Substitutions at the interface between a minibinder and a prepilin peptidase domain

The starting design was an 81-residue minibinder that laid two helices and their connecting loop against a largely helical, hydrophobic surface of its target, a prepilin type IV endopeptidase peptidase domain-containing protein from Actinomycetota.

Target sequence: MWLDLFIAVTCLWISYYDVKFHLIRNIDLLVLLTATSLQSIGNLKYALFSLGVYISVNIVARGNIGAGDIKLSFVIGFLMNSFSQVTNAILIAWIIGGLYSLVRRDQAIPFAPFMILGTYFVKIL

Starting design: DDPKDDDKKDKEERKRILLAYVGILTFLLKFAKKNGISKVLTIIVKSAADILEEYIKDNGIDDAEVQAALVQLIVAANKPD

Co-folded model of the target and the binder:
């Protein structure tokens, strides 16, 4: 209800801030974490799984994934309702964001919008 | 600081980035298939592979190593769950 709207607005704000400043602020992450964990504390296992996947990918990416992106992956994991939603959301983010990054090599690419897009896309599926 | 060396270095960097990206996609795809992948997402992966094929042709990095990596991605996408 109101909490769902608050979470969506906070996600949009985080996306906007990341696009503008290439930064995901810890305070914004704490606000989102508080809201998502209060809504869905039983989804901690999906949050941990999302975090684990992003840490694994970051090893392959040689640490080029921002710490804010990794933290965000944990927080949005609370929005998932299954392990398959987690893996599908991450795959979507990397397909779209990664393709965009390949084409636009000459710019730093804010990844938070793609992560959030992937999250809400799998919730519609 | 030979211009040919700079161009060769740029192509090698693009190739290295592409190989890493294809590897990450293949890893994520295999992981997603173990956990239940959406049919829509499988189609999107196949479309992405087509886009990547065009990318390698346009950037002049179409060699055996890159093609092998793309084949592995396509095989993973077509493999039954």
């Amino acid at each position: 209800m109101w909490l769902d709207l608050f979470i969506a607005v906070t996600c949009l704000w985080i996306s906007y801030y990341d696009v503008k400043f290439h930064l995901i602020r810890n305070i914004d992450l704490l606000v989102l974490l508080t809201a998502t964990s209060l809504q869905s504390i039983g989804n901690l296992k999906y949050a941990l799984f999302s975090l684990g996947v992003y840490i694994s990918v970051n090893i392959v990416a040689r640490g080029n994934i921002g710490a804010g992106d990794i933290k965000l992956s944990f927080v949005i994991g609370f929005l998932m309702n299954s392990f398959s939603q987690v893996t599908n959301a991450i795959l979507i983010a990397w397909i779209i964001g990664g393709l965009y990054s390949l084409v636009r090599r000459d710019q730093a690419i804010p990844f938070a919008p793609f992560m959030i897009l992937g999250t809400y896309f799998v919730k519609i599926l | 600081d030979d211009p040919k060396d700079d161009d060769k270095k740029d192509k090698e960097e693009r190739k290295r980035i592409l190989l890493a990206y294809v590897g990450i996609l293949t890893f994520l795809l295999k992981f997603a298939k173990k956990n239940g992948i959406s049919k829509v997402l499988t189609i999107i992966v196949k479309s992405a592979a087509d886009i990547l094929e065009e990318y390698i042709k346009d950037n002049g990095i179409d060699d055996a190593e890159v093609q092998a990596a793309l084949v592995q991605l396509i095989v993973a996408a077509n493999k039954p769950d």

Binder helix 1 placed Tyr21, Ile24, Leu25, Leu28 and Phe31 along a surface that included target Val57, Leu91, Trp94 and Ile95. The loop met target Asn88, and helix 2 followed the target from there to Leu102. All structures and outcomes described here were computed, and none was measured in an assay. Each trial was compared with the best design so far, called the working design.

In the first trial, predicted engagement of the target by the L25W variant waned. Binder Leu25 had rested against target Trp94 and Ile95. Tryptophan kept these contacts, reached target Gly98 and Leu99, and hydrogen-bonded to the Trp94 backbone. However, binder Tyr21 exchanged its hydrogen bonds to the target backbone for one to Ser101, suggesting that the large indole gained ground at its neighbour's expense.

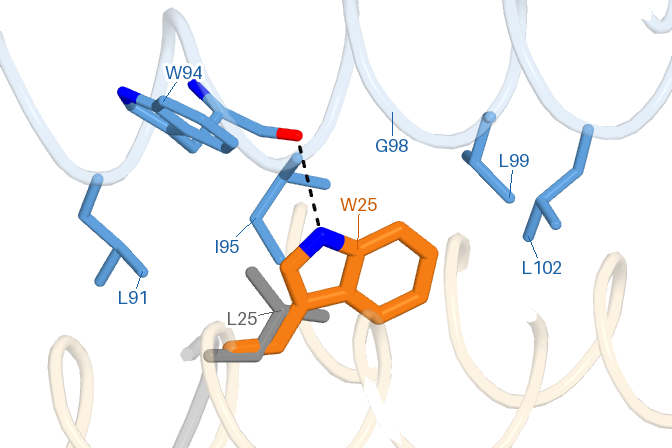
L25W near target Trp94, Ile95, Gly98 and Leu99, with the old side chain in gray, the new one in orange and target residues in blue. Dashes in these pictures mark polar contacts in a single prediction; the description keeps to bonds found in a majority of the models.

It seemed that L28M left predicted affinity for the target far lower. Binder Leu28 had been seated among target Val57, Ile90, Leu91 and Trp94, whereas the methionine variant could not be placed reliably on the target. Hydrophobicity alone was evidently not sufficient at this position.

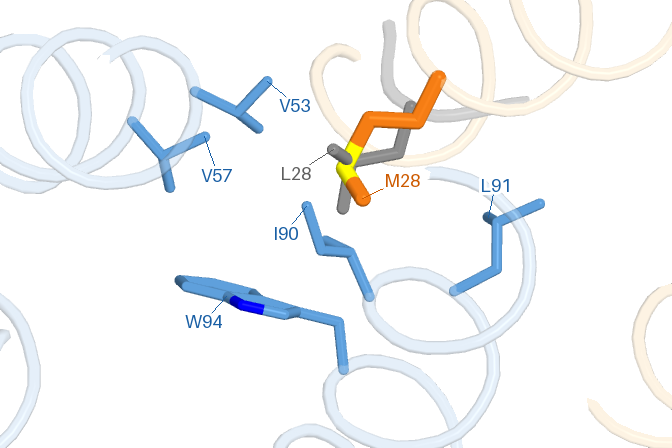
L28M with target Val57, Ile90, Leu91 and Trp94.

Y21I, applied to this binder, yielded a much looser predicted complex. Binder Tyr21 had lain against target Gly98, Leu99 and Leu102 while hydrogen-bonding to the backbone of Trp94, Ile95 and Leu99. No dependable arrangement emerged for the variant. Isoleucine has neither a flat ring nor a hydroxyl, and either loss may have mattered.

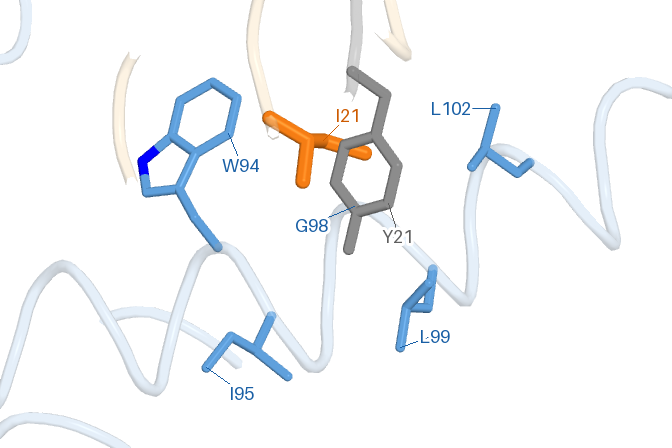
Y21I with target Trp94, Ile95, Gly98, Leu99 and Leu102.

The I24M variant's computed affinity, compared with that of the working design, was seemingly far lower. Binder Ile24 had bridged target Val57, Val60 and Trp94, but with methionine the binder's position became uncertain. A compact, branched side chain may suit this patch better than a longer, flexible one.

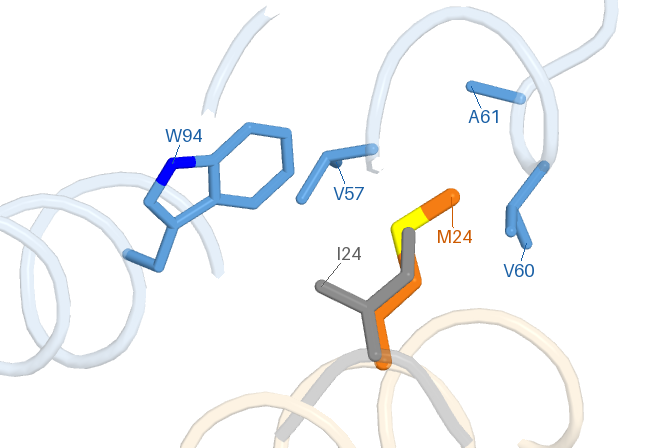
I24M with target Val57, Val60, Ala61 and Trp94.

Once I44H was made, the modelled interaction with the target was severely undermined. Ile44, on binder helix 2, had made a nonpolar contact with target Ile95. The variant gave no trustworthy structure to inspect, although burying a polar imidazole against an aliphatic side chain would plausibly be costly.

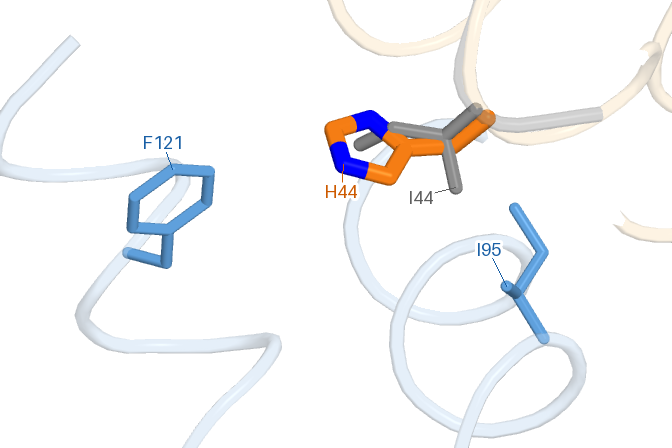
I44H with target Ile95 and Phe121.

Carrying Y21L, the predicted complex appeared much less stable than that of the working design. As with isoleucine at this position, the binder found no well-defined placement. Moving the branch point of the aliphatic side chain thus offered no remedy, which supported the inference that the surface around target Gly98 favored the tyrosine ring, its hydroxyl or both.

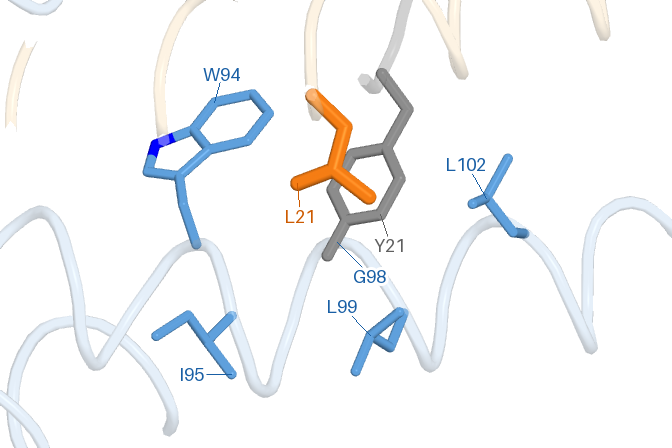
Y21L with target Trp94, Ile95, Gly98, Leu99 and Leu102.

Predicted engagement of the target by the N35Q variant persisted essentially unchanged. At the end of binder helix 1, glutamine touched target Phe83, Ser84 and Thr87 just as asparagine had, so the site apparently had room for a longer amide. Elsewhere, binder Arg16 came near the like-charged target Arg62. With no net gain, Asn35 was retained.

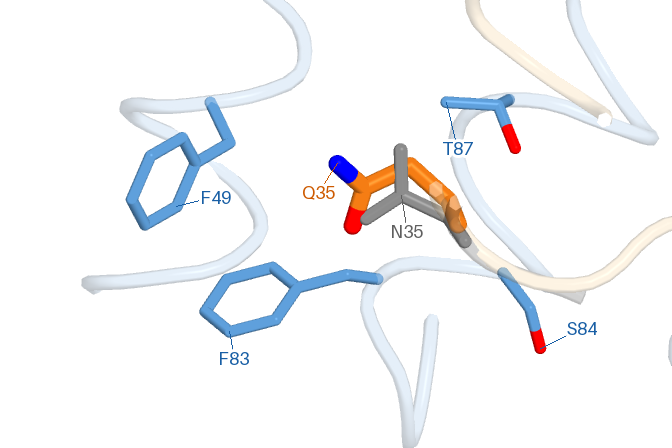
N35Q with target Phe49, Phe83, Ser84 and Thr87.

It seemed that Y21W left expected affinity far lower, and the variant's contacts could not be established. An aromatic ring was therefore not enough to replace binder Tyr21. Taken with the isoleucine and leucine results, this suggested that the site favored a ring of tyrosine's size with a hydroxyl positioned to reach the target backbone.

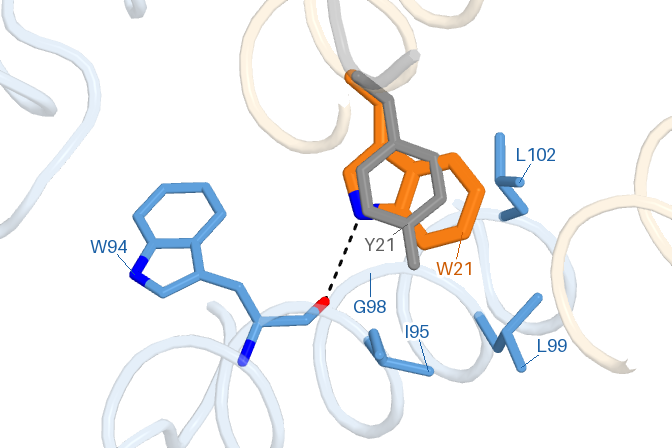
Y21W with target Trp94, Ile95, Gly98, Leu99 and Leu102.

L28Q yielded a binder predicted to be about equivalent to the working design, and it was not carried forward. Glutamine kept leucine's contacts with target Val57 and Trp94 but lost those with Ile90 and Leu91, while binder Ala32 settled against target Thr87. The contacts did not explain why a polar amide was tolerated where methionine was not.

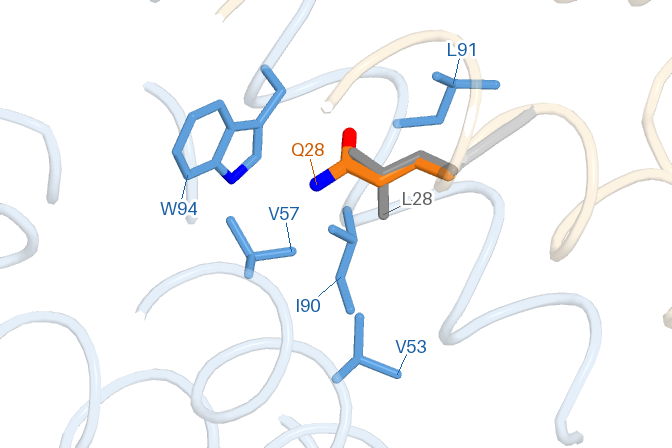
L28Q with target Val57, Ile90, Leu91 and Trp94.

For the variant combining L18H and L41I, computed affinity was seemingly far lower than that of the working design. Binder Leu18 had only grazed target Leu102, whereas binder Leu41 had pressed against target Asn88, Leu91 and Ile92. The variant had no reliably modelled binding mode, and the effect of the polar histidine could not be separated from that of the altered branching at position 41.

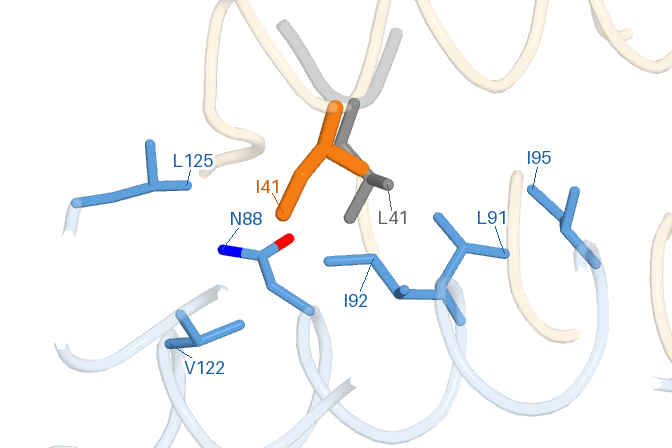
L41I with target Asn88, Leu91, Ile92 and Ile95.

Once I37A was made, the predicted interaction was greatly weakened. Ile37, in the binder loop, had made only marginal contact with target Asn88 and Leu91, yet shortening it left the complex poorly defined. Direct contacts did not account for so large a loss. The side chain may instead have helped to hold the loop and its flanking helices in shape.

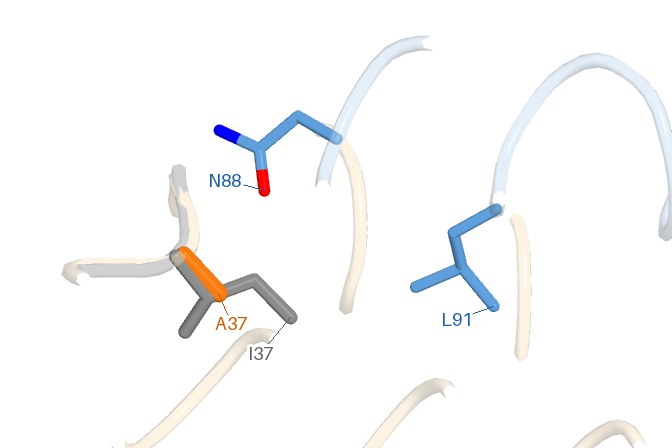
I37A with target Asn88 and Leu91.

Carrying A48T, the modelled complex appeared more stable than that of the working design. Ala48, on binder helix 2, had scarcely reached target Ile95 and Leu99, and threonine made proper contact with both. Its modest extra bulk probably filled a gap between the helices, since no hydrogen bond to the target appeared for its hydroxyl. A48T was adopted into the working design.

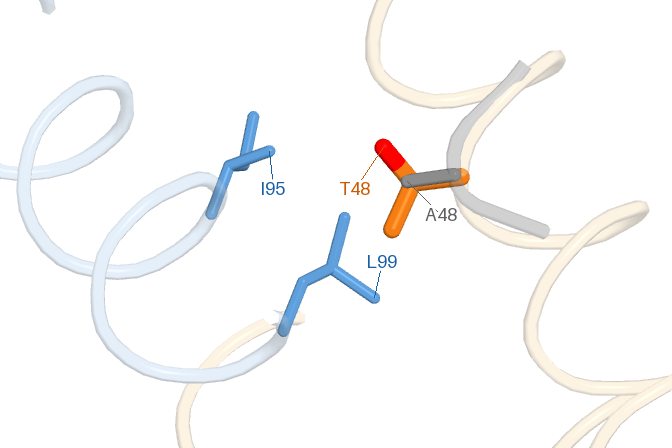
A48T with target Ile95 and Leu99.

With G36N added to that design, predicted engagement of the target waned sharply. The backbone of binder Gly36 had hydrogen-bonded to target Asn88, whereas the new asparagine lost this bond and merely brushed target Ser84 and Asn88. Glycine permits tight turns and a close approach of the backbone, either of which a side chain could have hindered. Gly36 was kept.

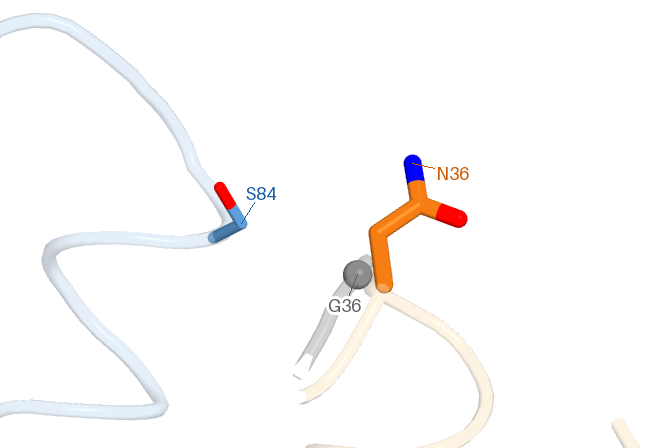
G36N with target Ser84.

It seemed that F31L left predicted affinity far higher. In the working design, binder Phe31 had contacted target Phe49 and Val53. Leucine kept both and recovered a contact with target Thr87 that had been present in the starting design, while binder Ser38 gained a backbone hydrogen bond to target Asn88. The smaller side chain may have let the end of helix 1 and the adjoining loop sit more snugly. F31L joined A48T in the working design.

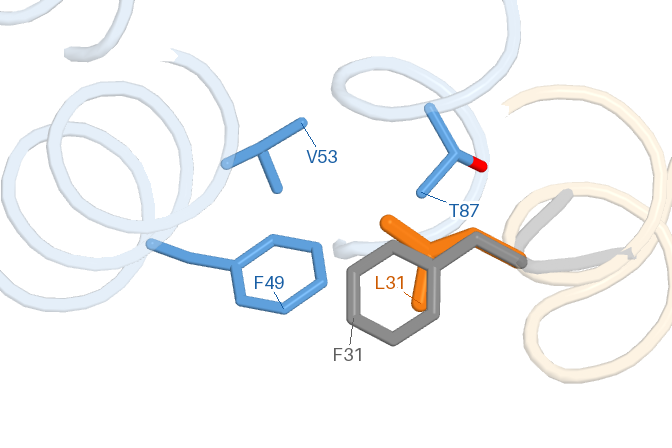
F31L with target Phe49, Val53 and Thr87.

R14L and L41V, applied together, yielded a binder predicted to be tighter, and both were carried forward. Binder Arg14 had lain close to target Arg105, and leucine preserved that contact without pairing two positive charges. Binder Val41 retained the contacts of Leu41 with target Asn88, Leu91 and Ile92. Along helix 2, Ile44 newly reached target Ile92 and Phe121, and binder Tyr55 hydrogen-bonded to the backbone of target Leu102. Relief of repulsion and closer seating of helix 2 were both plausible causes, but neither substitution was tested alone.

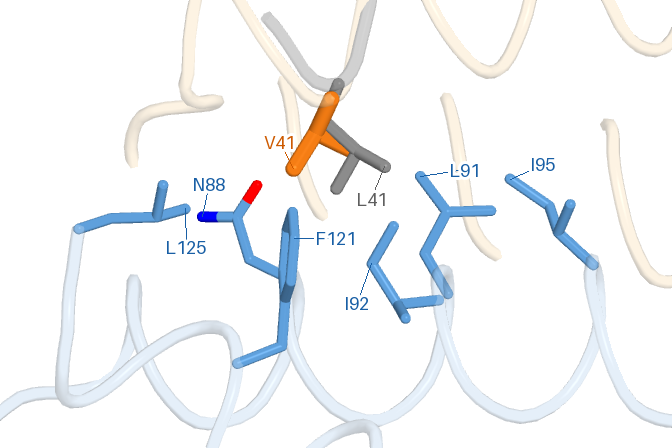
L41V with target Asn88, Leu91, Ile92 and Phe121.

With L25G and L29I combined, computed affinity was seemingly lower than that of the working design, and the pair was set aside. Glycine gave up leucine's contacts with target Trp94 and Ile95 and only skimmed target Leu91, which binder Ile29 now engaged more fully than Leu29 had. Binder Val40 reached target Phe121, but binder Tyr21 lost its hydrogen bond to the backbone of target Leu99. A cavity or a less stable helix due to glycine could explain the result, though a contribution from L29I could not be excluded.

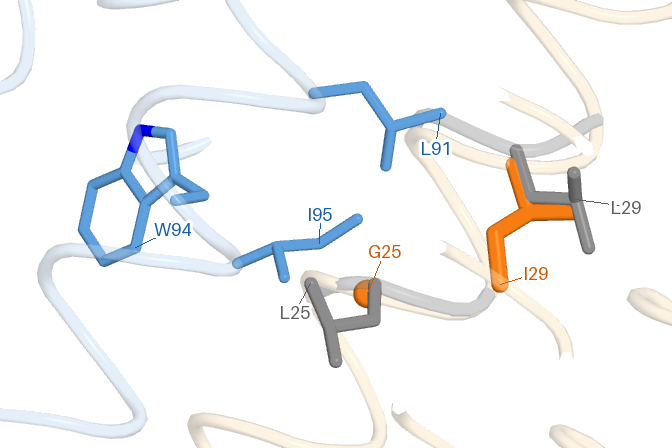
L25G and L29I with target Leu91, Trp94 and Ile95.

Once L25F was made, the predicted interaction was undermined, so Leu25 was retained. Phenylalanine kept the contact with target Ile95 but traded Trp94 for Leu91. Although binder Val40 again reached target Phe121, binder Ile51 parted from target Leu99, and binder Tyr21 lost its hydrogen bonds to the target backbone at Trp94 and Leu99. Every variant at position 25 had thus disturbed Tyr21, suggesting that leucine had the size and shape to support it.

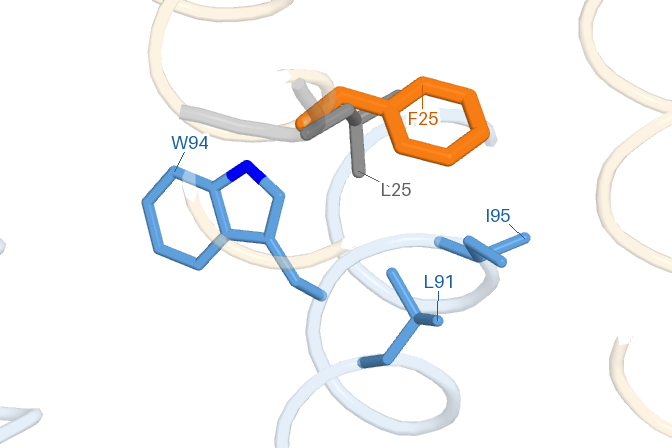
L25F with target Leu91, Trp94 and Ile95.

The best design overall carried R14L, F31L, L41V and A48T. It was predicted to bind far better than the starting design, and its interface was modelled with confidence, including a salt bridge between binder Asp10 and target Arg105.

Final design: DDPKDDDKKDKEELKRILLAYVGILTFLLKLAKKNGISKVVTIIVKSTADILEEYIKDNGIDDAEVQAALVQLIVAANKPD

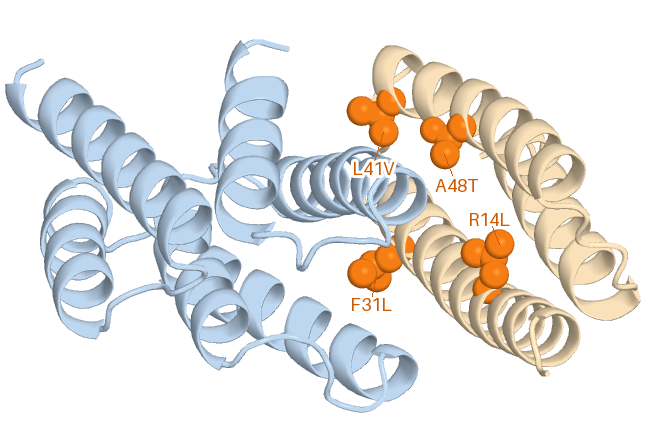
The whole final complex, with the target in pale blue, the binder in pale orange and the side chains that differ from the start as orange spheres.

Against this target, the predictions favored a closely fitted hydrophobic face secured by hydrogen bonds involving backbone atoms. On binder helix 1, this meant tyrosine at position 21 to reach the target backbone, isoleucine at 24 and leucine at 25 around target Trp94, and leucine rather than phenylalanine at 31. Position 28 accepted leucine or glutamine, and position 35 either amide. The loop did best with Gly36 and Ile37 intact and its backbone bonded to target Asn88. On helix 2, the predictions favored isoleucine at 44 and threonine at 48 against target Ile95. Valine at 41 was favored jointly with an uncharged leucine at 14, opposite target Arg105. The changes to avoid, by the same predictions, were replacing Tyr21, putting aromatic bulk or probably glycine at 25, using methionine at 24 or 28, placing histidine at 44, and altering the loop at 36 or 37.